Designing a minibinder against an ECF sigma-24 subunit

How do we cover an oily patch on a protein when its rim is studded with charges of both signs? That is the problem posed by our target, an RNA polymerase sigma-24 subunit of the ECF subfamily from Bacillota. Its helices offer hydrophobic side chains that favor burial, next to acidic and basic ones that need water or a polar partner.

The target's sequence: MIDELLLKKAIRGDKECFIKLLEPIKESLYKVAFMYLKNEDDALDCIQESIIKAIQSLSSLKEPQYFNTWITRITINTCKDYIKKSNKVVSVDIKDYENKLVAENEEFDDMEDIQRALEKLSDKERELIVMRYLKDMSLKDISTTIDMPVGAVKSRLSRSLKRLKVHMEAR

Our starting binder, a helical protein of 76 residues: MTLLEQAREYYENARRIRPDDPEGLAALERMIRIAEENDDDGLTLMAEWAIPEFARTGDMESLERHLRASEAMARE

Modelled complex:
Amino acid sequence: MIDELLLKKAIRGDKECFIKLLEPIKESLYKVAFMYLKNEDDALDCIQESIIKAIQSLSSLKEPQYFNTWITRITINTCKDYIKKSNKVVSVDIKDYENKLVAENEEFDDMEDIQRALEKLSDKERELIVMRYLKDMSLKDISTTIDMPVGAVKSRLSRSLKRLKVHMEAR
Amino acid sequence: MTLLEQAREYYENARRIRPDDPEGLAALERMIRIAEENDDDGLTLMAEWAIPEFARTGDMESLERHLRASEAMARE
Repeated sequence: MIDELLLKKAIRGDKECFIKLLEPIKESLYKVAFMYLKNEDDALDCIQESIIKAIQSLSSLKEPQYFNTWITRITINTCKDYIKKSNKVVSVDIKDYENKLVAENEEFDDMEDIQRALEKLSDKERELIVMRYLKDMSLKDISTTIDMPVGAVKSRLSRSLKRLKVHMEAR
Repeated sequence: MTLLEQAREYYENARRIRPDDPEGLAALERMIRIAEENDDDGLTLMAEWAIPEFARTGDMESLERHLRASEAMARE
């Protein structure tokens, strides 16, 4: 059972409290990481990275009883990313070609489509789209940030989104 | 190809990249469903951004933030 007081202190930034939350499950996390990576040094590296990510996102954990599942999921995801990074590093060392790195990254070019379309907008249009749809800001917060009435923010966002849509739906 | 069709393609790519992440994939699917149900380009764009971001990073905190924003925006 996770100590709720210990979790509250860890969320406030008390790293010693966070370490105490980890103590009962750290062997379990190691076994999970080793199952994926089949290498002791890689598993330890993965766990270290997982702990850093967990600290950065700990405030998103609403319920203490989910701590074990939550950090196990972070560990699994970090191991999968580590495998991908290790494969890319090994490929570069063996082949010595930048073209291979580009080819291996084609799976993520979906994000580049959006980035390319954003570059075709004016600076002001891009800022509005980013604040609203990528940074998840409310219209009220945007209104305050750029000193513009909410109605004008909505109107400019609508036009900016229409222009972005044209670029994304073209090629 | 429409924004929604692009979002669906991005989702299939994310499923290939992270097949063992059912919680993340369910959240992405939920974002697409919200966009479909509301027929809203802004919600679709949020899904189009969140899907490849998650496929690349595996960042559940960011994905949950996007999903909560989609849900809030759909209630407007």

Nothing here is measured in a lab; both the structures and the effect of each change are computed. Every replacement is in the binder, and each variant is compared with the parent sequence, meaning the best design up to that point.

1. We begin with L3A and E61Q, and predicted affinity decreases sharply. Binder Leu3, in helix 1, lies against target Lys165, Met168 and Glu169, while Glu61, in helix 4, has no lasting contact. Alanine would give up much of that packing, but the variant cannot be placed reliably on the target, and we cannot separate the two replacements.

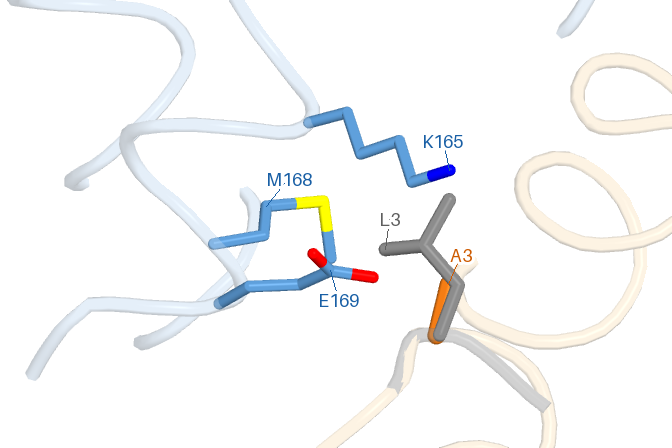
L3A near target Lys165, Met168 and Glu169, with the old side chain gray, the new one orange and target residues blue, as in every close-up. Throughout, dashed lines are the polar contacts of just the one model drawn; a bond that most other predictions lack is treated as absent in the text.

2. The pair R56F and R65L is predicted to be severely damaging. In the parent sequence, Arg56 of helix 3 rests on target Phe108, and Arg65 of helix 4 grazes target Asp136. Removing two positive charges may weaken attraction to an acid-rich surface, though no dependable model of the complex emerges to check this.

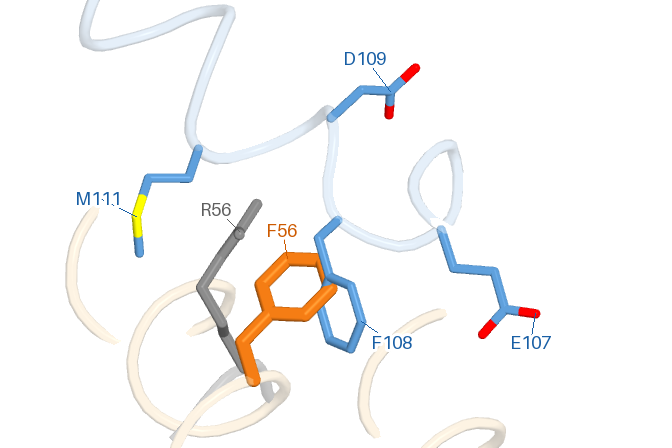
R56F with target Glu107, Phe108, Asp109 and Met111.

3. E48D, in helix 3, brings a large predicted loss. Binder Glu48 only brushes target Ile114 and Met168, and the variant's binding position is uncertain. Aspartate keeps the charge but is shorter and less favorable in a helix, which may matter; such faint contacts do not explain the size of the effect.

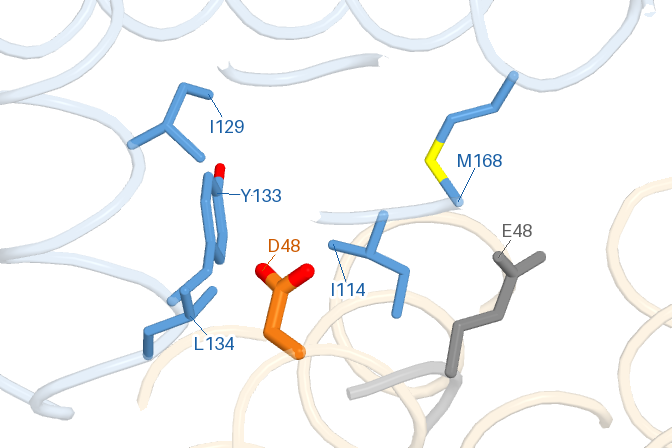
E48D with target Ile114, Ile129, Tyr133, Leu134 and Met168.

4. With E61L, the binder comes out far behind in the prediction and has no convincing placement. We have swapped a charge for a hydrophobic group at a position with no persistent target partner, so the contacts offer no explanation.

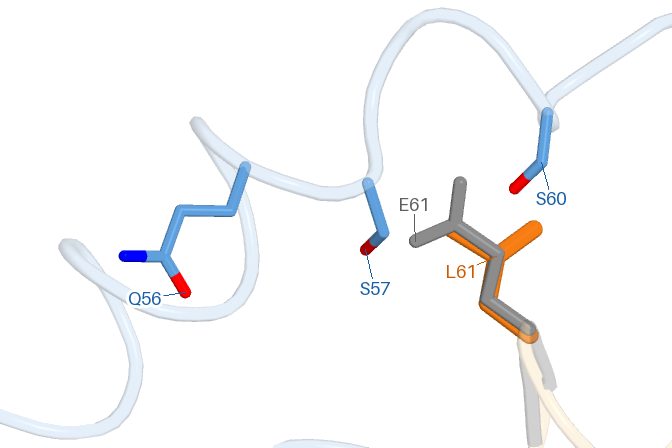
E61L with target Gln56, Ser57 and Ser60.

5. Combining Q6A and E53R gives a binder predicted to bind much more weakly. Gln6, in helix 1, hydrogen-bonds to the backbone of target Met168, which an alanine side chain cannot do. Glu53, in helix 3, just reaches target Met111, and arginine reverses its charge. Either could be responsible, and the new complex is too uncertain to inspect.

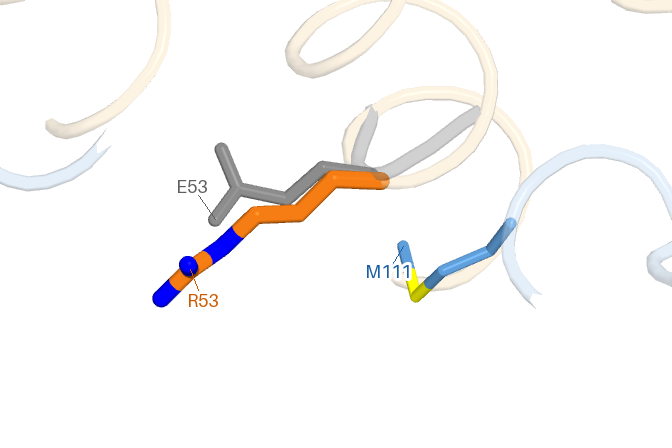
E53R with target Met111.

6. Next come M46K and E64Q, which together are predicted to be advantageous. Met46, in helix 3, simply leans on target Tyr133. Lysine keeps that packing, adds a hydrogen bond to the tyrosine's backbone and forms a salt bridge with target Asp136. Position 64, in helix 4, has no stable contact before or after, so lysine is the likelier cause, though it is not tested alone. Both replacements enter the parent sequence.

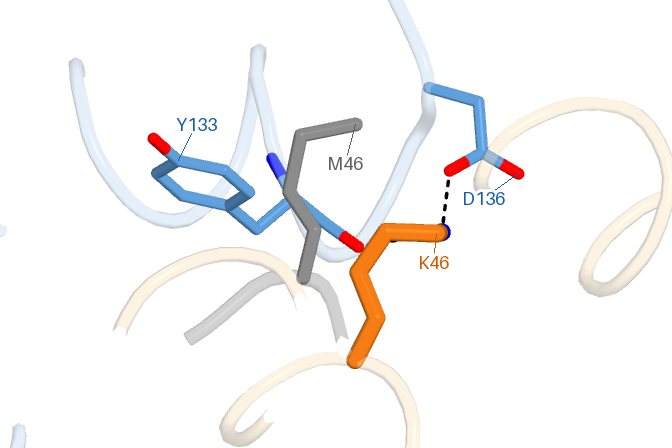
M46K with target Tyr133 and Asp136.

7. E53A is predicted to be tolerated, with essentially no change. Alanine skims target Met111 just as glutamate does, suggesting that this side chain contributes little. Elsewhere, binder Asp59 comes close to the like charge of target Glu27. We keep the parent sequence.

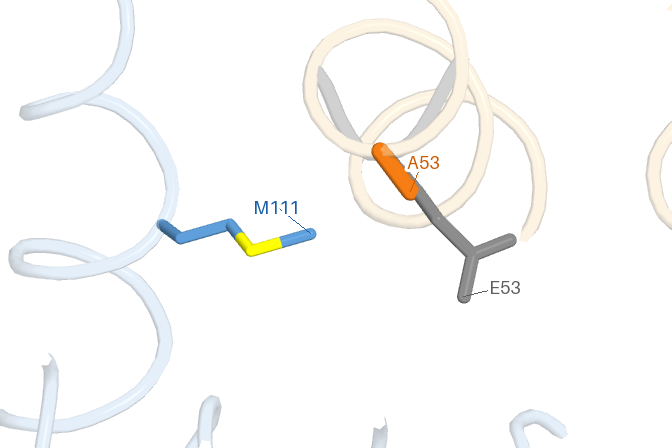
E53A with target Met111.

8. When we make Q6I and P52A, predicted affinity increases. Ile6 trades glutamine's hydrogen bond for packing against target Met168 and Arg171. In helix 3, Pro52 touches target Glu107 and Met111, whereas Ala52 touches Asp110 and Met111 and should be easier on the helix. The binder shifts: its Glu9 and Arg56 gain salt bridges to target Arg171 and Asp109, while its Arg16 loses one to target Glu106. We cannot divide the credit, and we carry both replacements forward.

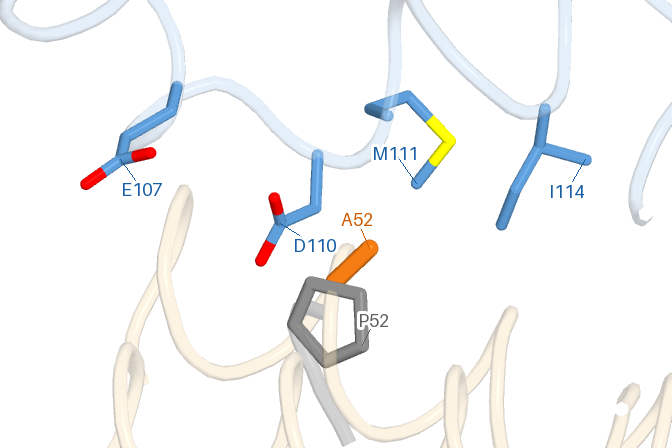
P52A with target Glu107, Asp110, Met111 and Ile114.

9. M73E, in helix 4, leaves predicted affinity about level. Methionine packs against target Arg132, Tyr133 and Asp136; glutamate instead makes a salt bridge with Arg132. But as the binder adjusts, its Glu76 loses a bridge to that same arginine, so we seem merely to exchange one interaction for another. Met73 stays.

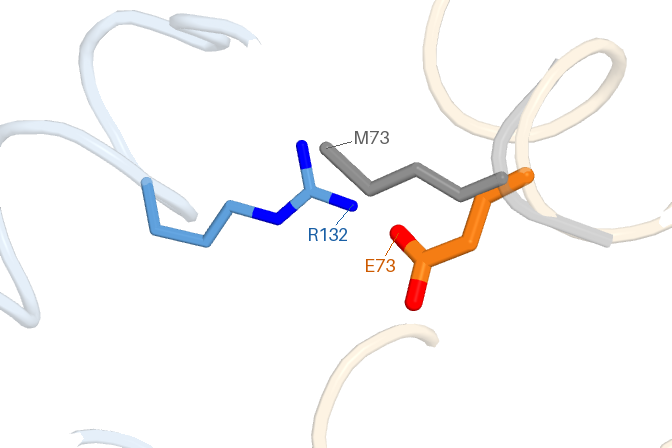
M73E with target Arg132.

10. Two replacements in helix 3, W49M and A52Y, produce a heavy predicted loss. Trp49 covers target Met111, Ile114 and Leu134; methionine lets go of Met111 and reaches Leu118. Tyr52 hydrogen-bonds to target Glu112, but the binder moves, and positions 10, 13 and 52 all lose contact with target Asp110. Losing one ring or adding the other could have upset the fit.

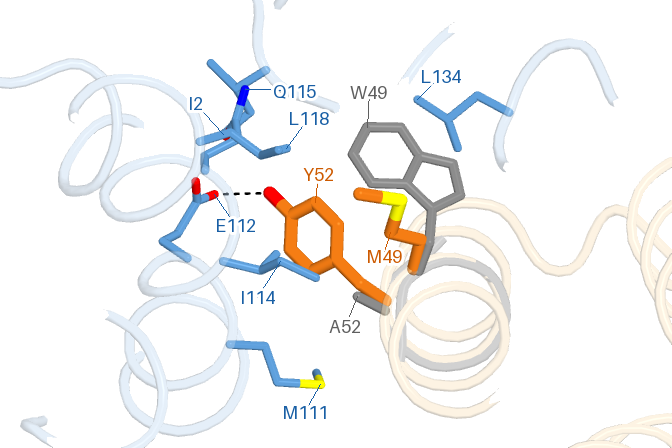
W49M and A52Y with target Met111, Glu112, Ile114, Leu118 and Leu134.

11. The I6E variant comes out behind in the prediction. Glutamate forms a salt bridge with target Arg171, but isoleucine's packing on Met168 and Arg171 disappears, as does the bridge from binder Glu9 to Arg171. Apparently we give up hydrophobic contact just to hand the arginine a different partner.

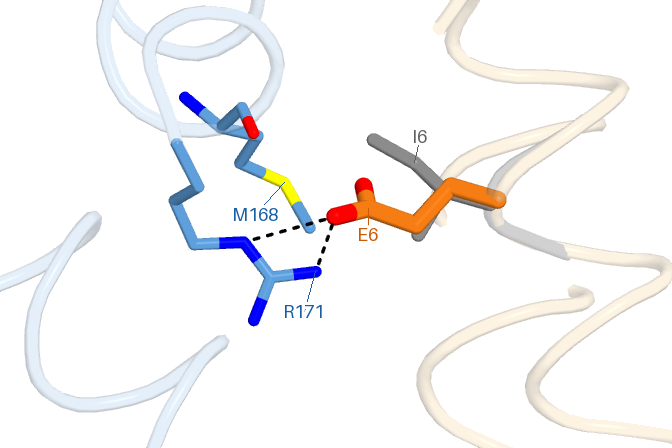
I6E with target Met168 and Arg171.

12. K46R is predicted to be highly damaging. Arginine retains lysine's interactions with target Tyr133 and Asp136, and even adds a hydrogen bond to the backbone of target Arg132. The binder shifts, and its Met73 leaves Asp136. Perhaps the bulkier tip fits poorly, but these contacts hardly account for so large an effect.

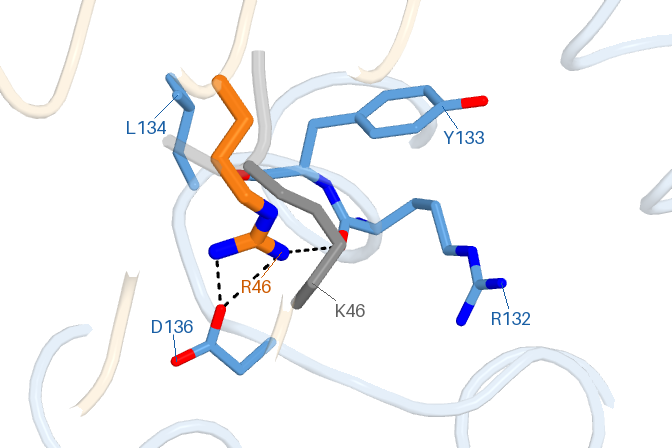
K46R with target Arg132, Tyr133, Leu134 and Asp136.

13. With E48F, the binder is predicted to bind more weakly. Phenylalanine packs against target Ile114 and Met168, which glutamate scarcely reaches. That sounds like good chemistry, and the contacts leave the loss unexplained. Since aspartate also fares badly here, glutamate's combination of length and charge may matter.

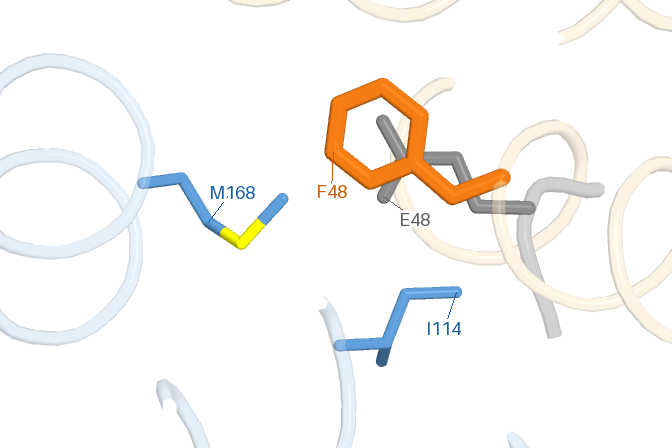
E48F with target Ile114 and Met168.

14. For K46E, predicted affinity decreases steeply, and no trustworthy arrangement of the complex is found. Glutamate cannot donate lysine's hydrogen bond to the backbone of target Tyr133, and it would put a negative charge beside target Asp136. Repulsion is a reasonable inference, although arginine shows that a positive charge alone is not enough.

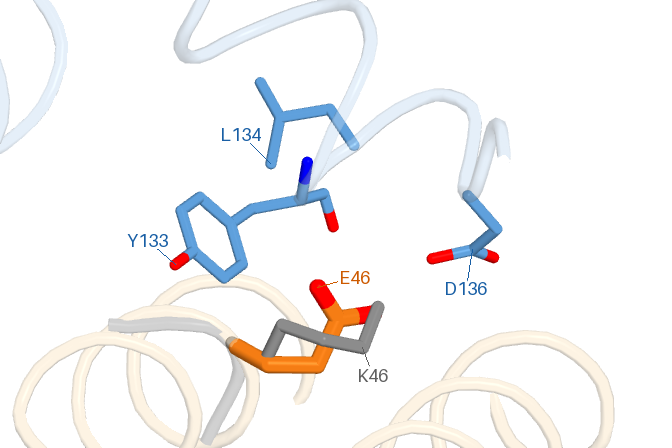
K46E with target Tyr133, Leu134 and Asp136.

15. D41E with E48D, both in helix 3, gives a predicted loss. Glu41 preserves aspartate's packing on target Leu161 and Lys165 and its salt bridge to that lysine. Asp48 settles against target Met168, while a shift pulls binder Ile6 off target Arg171. E48D is suspect, being damaging alone in an earlier parent sequence, but we have no separate test of D41E.

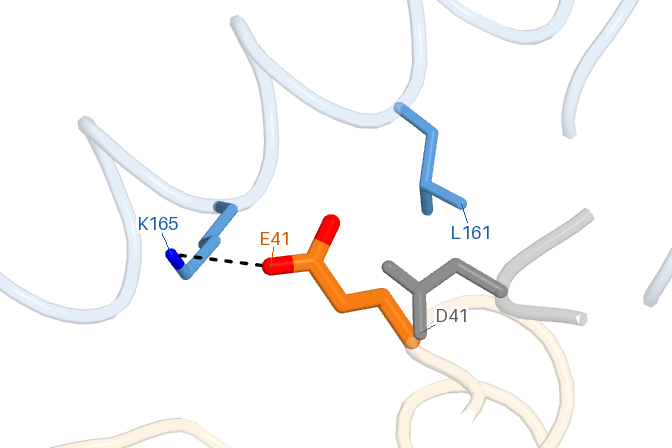
D41E with target Leu161 and Lys165.

16. L45W, in helix 3, comes out ahead in the prediction. In the parent sequence, leucine touches target Tyr133 and Leu164. With some repositioning of the binder, tryptophan keeps both and extends to target Ile114, Leu118, Ile129, Leu134 and Met168. Its broad ring probably fills a hydrophobic pocket that leucine only partly occupies. This becomes the parent sequence.

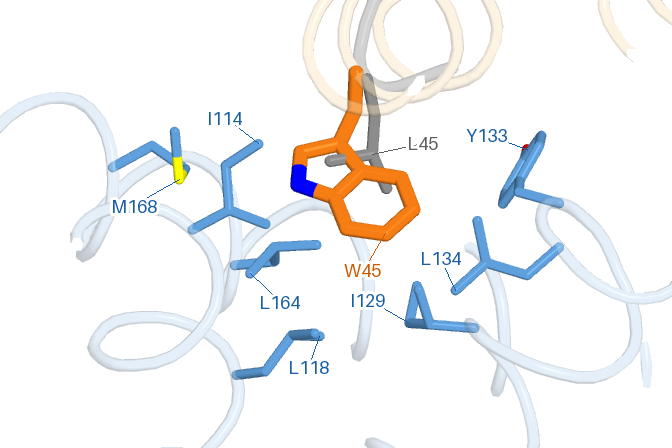
L45W with target Ile114, Leu118, Ile129, Tyr133, Leu134, Leu164 and Met168.

17. G42A and R56L, both in helix 3, are together predicted to be damaging. Ala42 presses on target Tyr133, which glycine only grazes. Leu56 keeps target Met111 and meets Thr69, Thr72 and Arg73, but forfeits arginine's salt bridge to Asp109. The binder also moves, and its Trp45 loses target Met168. The missing bridge or crowding by the new methyl group could be responsible, and we adopt neither replacement.

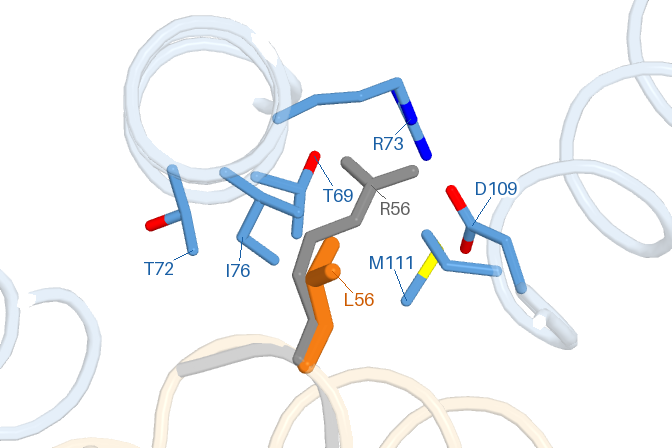
R56L with target Thr69, Thr72, Arg73, Ile76, Asp109 and Met111.

Our best design is therefore variant 16, carrying Q6I, L45W, M46K, P52A and E64Q. It is predicted to bind far more tightly than the starting binder, with a confidently modelled interface.

Its sequence: MTLLEIAREYYENARRIRPDDPEGLAALERMIRIAEENDDDGLTWKAEWAIAEFARTGDMESLQRHLRASEAMARE

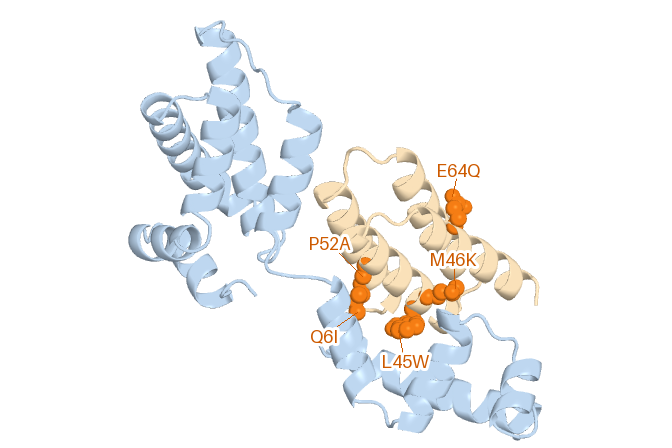
The final complex, with the target pale blue, the binder pale orange and side chains that differ from the start shown as orange spheres.

So what does this target want from a binder? At the center, the predictions favor large hydrophobic side chains on helix 3: Trp45 in the pocket lined by target Ile114, Leu118, Ile129, Tyr133, Leu134, Leu164 and Met168, with Trp49 alongside on Met111. From helix 1, binder Leu3 and Ile6 cover target Met168, while Tyr10 and Asn13 meet target Asp110. Small Ala52 is favored too, though only tested alongside other changes.

Around the rim, the favored design matches charges. Binder Lys46 and Arg56 pair with target Asp136 and Asp109, and binder Glu9, Asp41 and Glu76 pair with target Arg171, Lys165 and Arg132. Position 46 appears particular about shape as well as charge, preferring lysine to both arginine and glutamate.

The predictions argue against trading packing for a salt bridge to an already paired arginine, which is neutral at binder position 73 and costly at 6. They also favor leaving binder Glu48 and Glu61 alone, despite their faint or absent contacts. Even a residue that seems idle, or a replacement that keeps the charge, can matter greatly to the predicted affinity.